# Designing a minibinder against a NarL/FixJ family response regulator

The surface this binder covers is a largely hydrophobic helical face, bordered by loops and charged side chains. It belongs to a DNA-binding NarL/FixJ family response regulator from Chitinophagaceae, and the sequence shown may be just one domain of that protein.

Target: MPTSEYFLIAEDHGLTNMGYTLFMDLHFRDSNYKIVNTMKDLQEILEQQGHRFTFAIWDLELTDDDMTNKIDFIEETVQKFPSMYILIVTTKNKLRHVNQLYGAGIRGFLVKDSKETEILNAIQTVLSGQIFESKLVKQYRAMNGSDTKSTSPAEPNPFLSLSRREQQVLRQILEGQRLKDISSDIGVKQSTIATYKHRLLEKVNARNIIELHEMARLHNFV

Starting binder, 66 residues: SNYTPEEKARVEKDYPWLIDMAQRIIREYGEGKLKLKDGSPAANADIARKAEELLRKKEELMAALQ

All structures and binding outcomes here come from a structure prediction model, and none is measured. Each round mutates the working design, the best binder so far, and is compared with it.

## The loop and the start of helix 2

Round 1 makes Y15→P in the binder loop leading into helix 2, where the tyrosine hydrogen-bonds to and packs against target T16 and K112. Predicted binding is about the same, and tyrosine stays. Proline keeps only the packing on target K112, which suggests that the hydrogen bonds are dispensable.

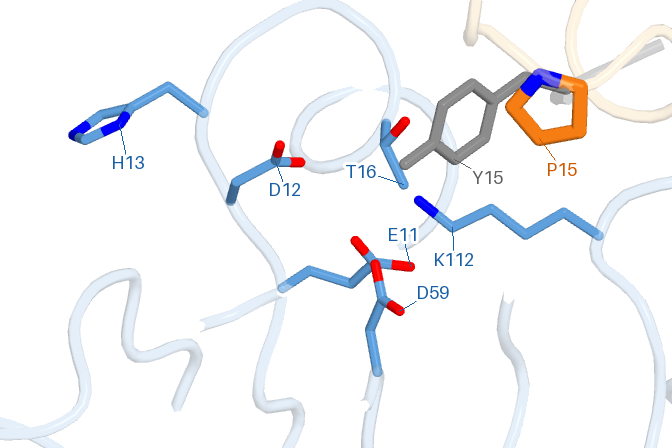
Y15→P near target H13, T16 and K112, with the old side chain in gray, the new one in orange and target residues in blue. In every panel, a dashed line is a polar contact in that particular model; the text follows the consensus of the predictions, so the two can differ.

Round 2 tries W17→R in helix 2. The tryptophan lies against target Y20, F23, K115, E116 and I119. The modelled interface deteriorates, so the mutation is dropped. Arginine hydrogen-bonds to the backbone of target K112 and still reaches I119, but leaves Y20 and F23. A flexible, charged chain is probably a poor substitute for a broad ring on this aromatic patch.

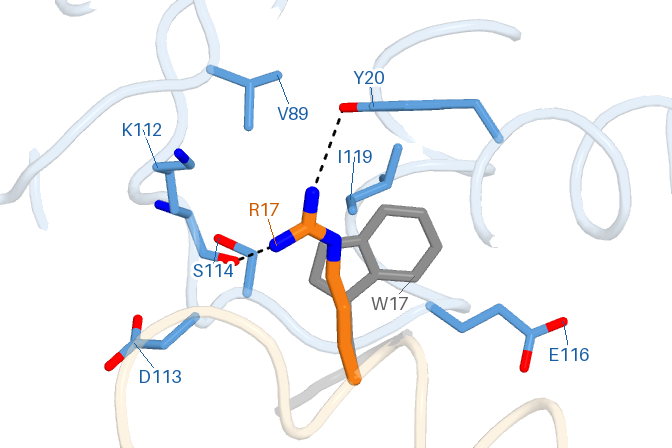
W17→R with target Y20, K112, S114, E116 and I119.

## Helix 3 along target L15

Round 3 combines L54→Y/K58→Q. Both original residues touch target L15, and the leucine also meets M18. The pair leaves predicted binding essentially unchanged and is not kept. The new side chains retain those contacts and the tyrosine adds target G19, so there appears to be room for a ring but little reward.

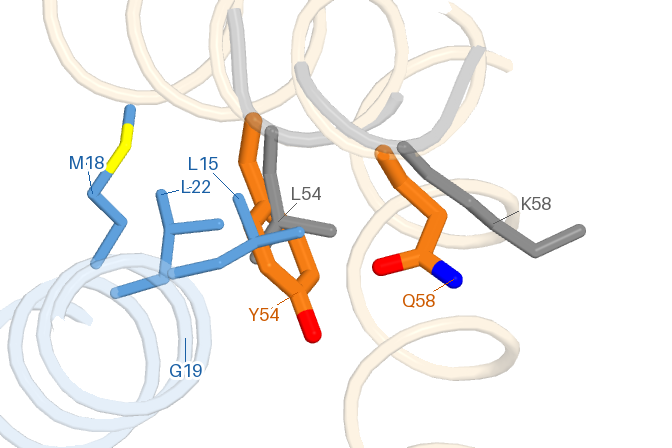
L54→Y/K58→Q beside target L15, M18, G19 and L22.

Round 4 takes K58→Y alone, replacing the lysine that rests on target L15. The variant is level by the score, and lysine remains. Tyrosine packs on the same leucine, presumably offering a nonpolar contact comparable to that of the lysine's carbon chain.

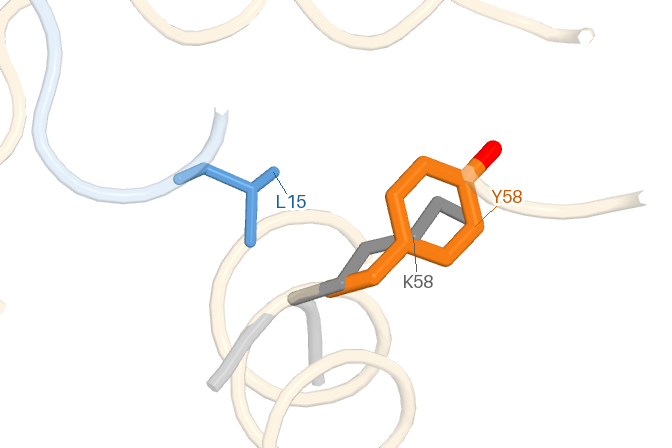
K58→Y next to target L15.

## The loop and helix 2 on the central face

Round 5 introduces Y15→L/W17→L/M21→A. The tyrosine contacts target T16 and K112, the tryptophan covers the patch around Y20, and the methionine spans L22, F23, L26 and E116. Predicted binding is weaker, and the set is discarded. Binder L15 only grazes the target, L17 meets target T16, Y20 and K112, and A21 keeps just E116. Lost hydrophobic coverage, including that of target F23, is a likely cause, though no single mutation can be blamed.

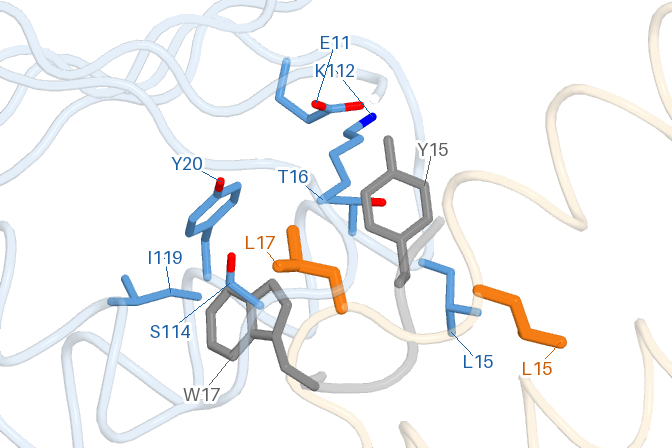
Y15→L/W17→L with target L15, T16, Y20, K112 and I119.

Round 6 makes R10→A/Y15→A/I47→L. The arginine in helix 1 brushes target H13, the tyrosine bonds to T16 and K112, and the isoleucine in helix 3 packs on D25. The modelled interface holds steady, and nothing is adopted. Both alanines hardly reach the target, while binder L47 adds target L22 and L26. Either the tyrosine contributes little or the extra packing offsets its loss.

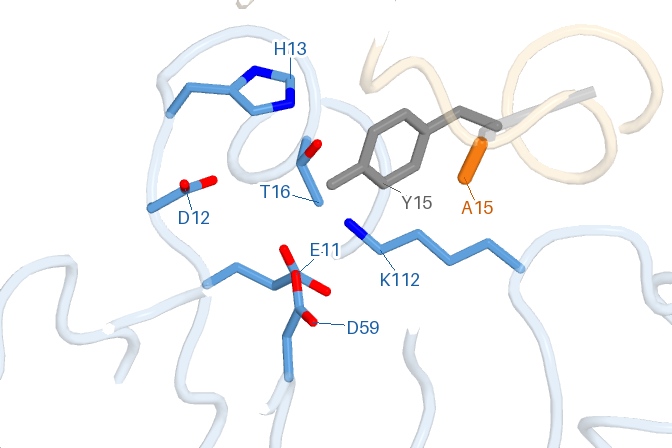
Y15→A near target H13, T16 and K112.

Round 7 shortens a helix 2 side chain with L18→V; the leucine sits on target T16 and G19. The mutation is predicted to boost binding and enters the working design. Valine touches only target G19, but binder W17 and M21 now reach that glycine too, and binder R10 packs on target H13. Binder W17 gives up target E116. Because glycine has no side chain, a smaller residue opposite it may let the helices settle closer.

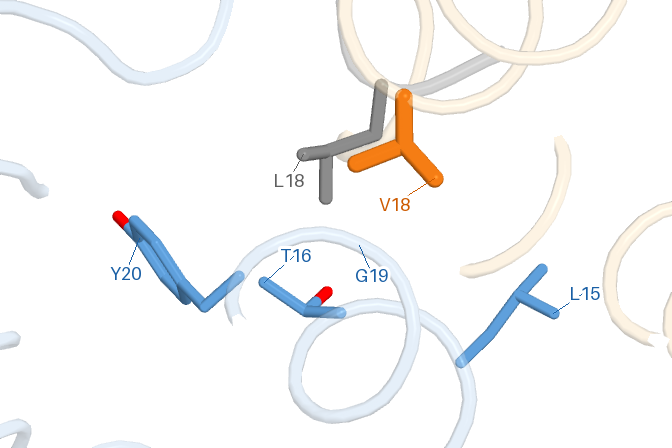
L18→V facing target L15, T16, G19 and Y20.

## The charged rim and its neighbors

Round 8 tests R24→H/I25→T/K50→Q. The arginine and lysine form salt bridges with target E116 and D25 respectively, and the isoleucine packs on L22 and L26. Predicted binding hardly moves, so the original residues stay. Histidine makes no lasting contact, threonine skims target L26, and glutamine hydrogen-bonds to D25. The salt bridges seem nonessential, perhaps because water competes for charges at an interface's edge.

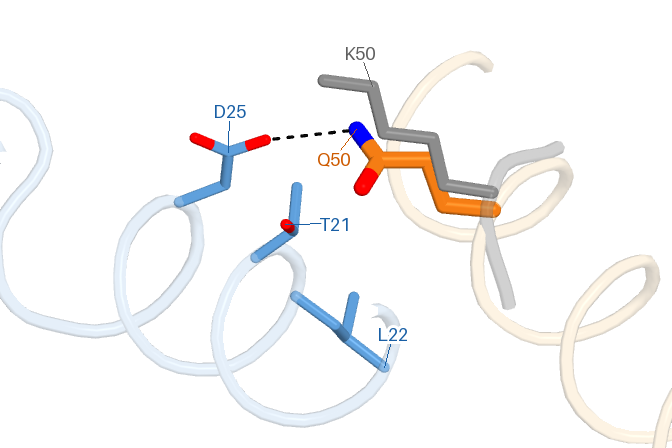
K50→Q with target T21, L22 and D25.

Round 9 brings R10→M/I47→L/L54→V. In the working design, the arginine pairs with target D12 and packs on H13, but lies near the like charge of K112. The isoleucine touches target D25, and the leucine M18. The result is comparable by the score and is set aside. Methionine keeps target H13 while shedding both charge interactions, binder L47 again adds target L22 and L26, and V54 adds L22. More contacts need not mean a better prediction.

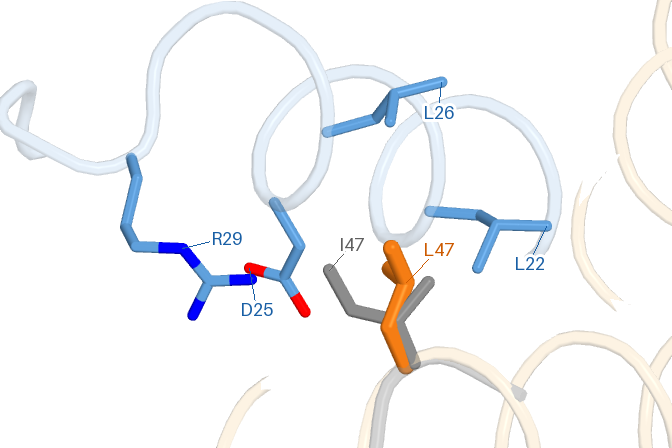
I47→L among target L22, D25, L26 and R29.

## The loop beside target L15 and T16, with distant positions

Round 10 makes D14→T, replacing a loop aspartate that packs on target K112. Predicted binding is similar, and aspartate is retained. Threonine rests on target L15 instead, apparently trading one modest contact for another.

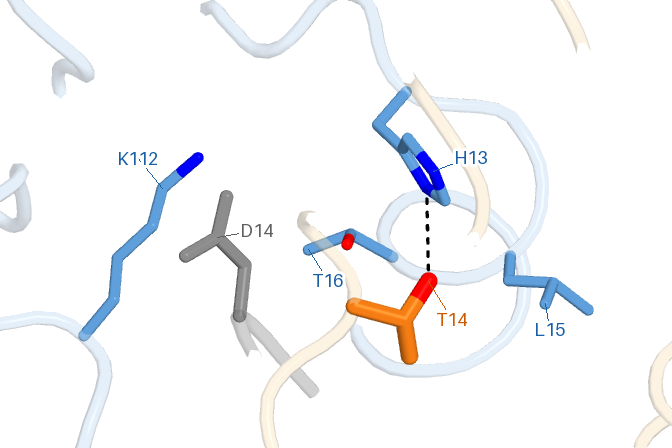
D14→T near target H13, L15, T16 and K112.

Round 11 pairs Y15→P/N44→K. The tyrosine now hydrogen-bonds to target H13 and T16 and also packs on L15, while the asparagine in helix 3 has no stable partner on the target. The modelled interface improves, and both mutations are carried forward. Proline packs on target T16 and K112, and binder D46 no longer sits close to the like charge of target D25. Binder K44 makes no steady contact. Proline may stiffen the loop usefully, but it was neutral in round 1, so the gain could depend on the lysine or on binder V18.

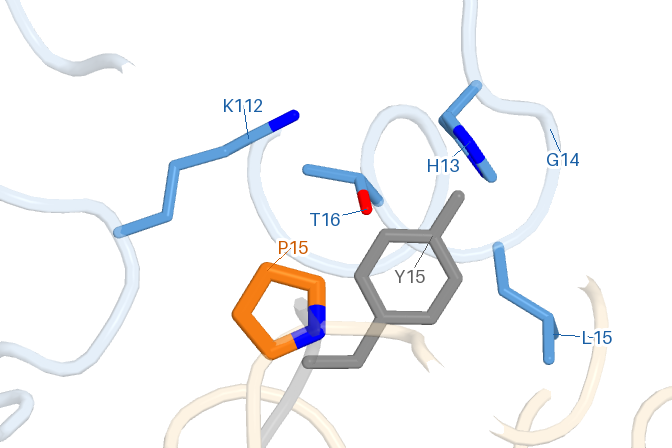
Y15→P with target H13, G14, L15, T16 and K112.

Round 12 applies D14→T/G30→A/K58→Y. The aspartate at this stage hydrogen-bonds to target H13 and T16 and packs on L15, the lysine also touches L15, and the glycine in helix 2 has no regular contact. Predicted binding is stronger, and all three join the working design. Threonine and tyrosine both pack on target L15, while alanine stays off the interface. The contacts do not explain the gain, since D14→T and K58→Y were each neutral alone in earlier designs. Alanine might stabilize the helix, but it is never tested separately.

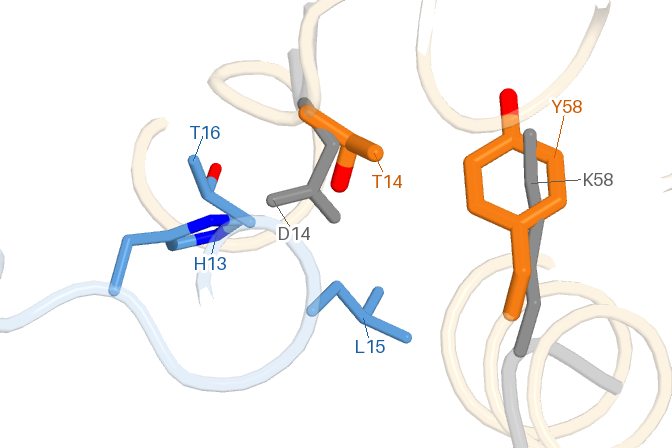
D14→T/K58→Y around target H13, L15 and T16.

## The loop and the flanks of the site

Round 13 tries P15→L/A43→L/L61→I. The proline packs on target T16 and K112, while the alanine and leucine in helix 3 only brush R29 and L15 respectively. The variant is inferior by the score and is rejected. Binder L15 moves onto target L15 and T16, binder L43 packs on target R29, and I61 on target L15. However, binder R10 loses its backbone hydrogen bond to target H13, and binder W17 leaves target G19. The added packing may come at the cost of a close central fit.

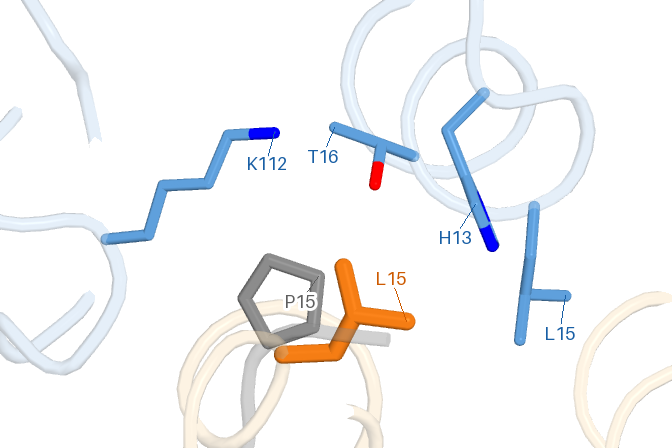
P15→L near target H13, L15, T16 and K112.

Round 14 makes P15→S/R24→E, changing the proline on target T16 and K112 and the arginine paired with E116. Together they are predicted to diminish binding, and neither is kept. Serine hydrogen-bonds to the backbone of target K112, and glutamate finds no steady partner. Round 8 tolerated losing this salt bridge, so a looser loop or a negative charge near target E116 is a likelier explanation.

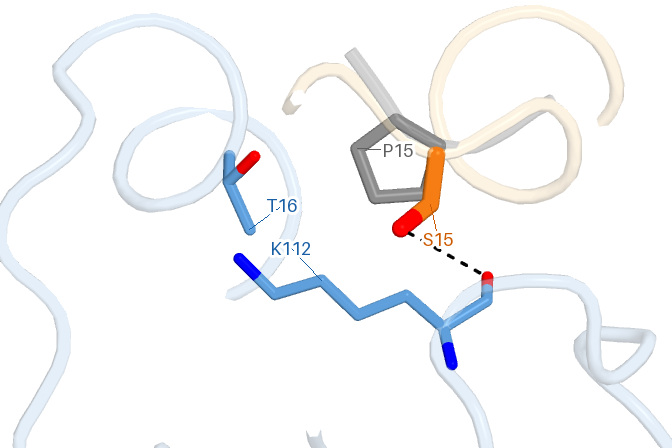
P15→S with target T16 and K112.

Round 15 combines T14→D/V18→L/L36→T. The threonine touches target L15, the valine G19, and the leucine, in the loop after helix 2, L26 and R29. Predicted binding is far weaker, and the working design stands. Binder D14 hydrogen-bonds to target T16, binder L18 again packs on target T16 and G19, and binder T36 scarcely reaches target L26. Binder W17 loses target G19, P15 loses target T16, and R10 loses its backbone bond to target H13. The bulkier leucine may prop the helices apart, consistent with round 7, although the other mutations could share the blame.

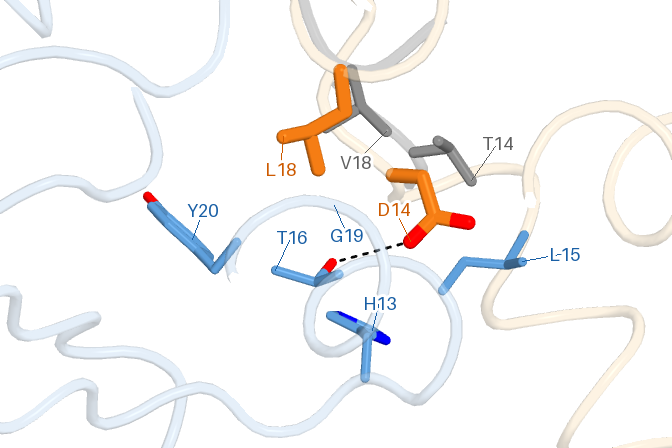
T14→D/V18→L facing target H13, L15, T16, G19 and Y20.

## What the target wants from a binder

The best design is the one from round 12, carrying D14→T/Y15→P/L18→V/G30→A/N44→K/K58→Y. It is far superior to the start by the score, and its interface is predicted with confidence.

Final binder: SNYTPEEKARVEKTPPWVIDMAQRIIREYAEGKLKLKDGSPAAKADIARKAEELLRKYEELMAALQ

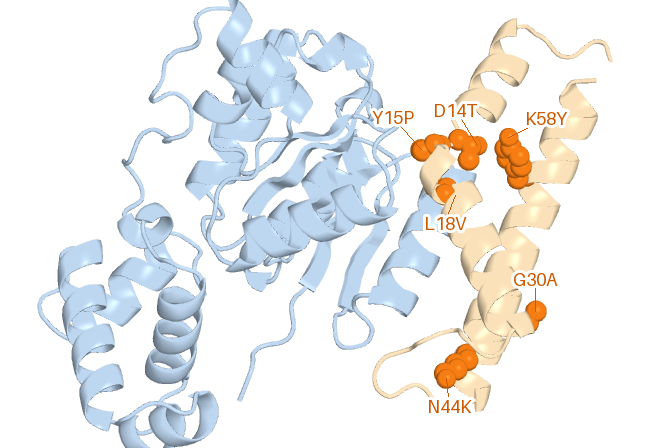
The final complex, with the target in pale blue, the binder in pale orange and side chains that differ from the start as orange spheres.

The predictions favor a close hydrophobic fit around target G19. The clearest evidence supports tryptophan at binder position 17, covering target Y20, F23 and I119, and a compact valine at 18, opposite the glycine. Binder M21 extends this core across target L22 and F23, and L36 covers target L26, though both were changed only alongside other mutations.

Around the core, the predictions favor proline at binder position 15 and nonpolar surface against target L15, supplied by binder T14, L54 and Y58, with less certainty about each residue's share. Binder R24 and K50 complement target E116 and D25, but their salt bridges appear optional.

The predictions argue against arginine at binder position 17 and extra bulk at 18. More tentatively, they discourage leucine or serine at 15, an acid at 24, and small or polar replacements at 21 and 36.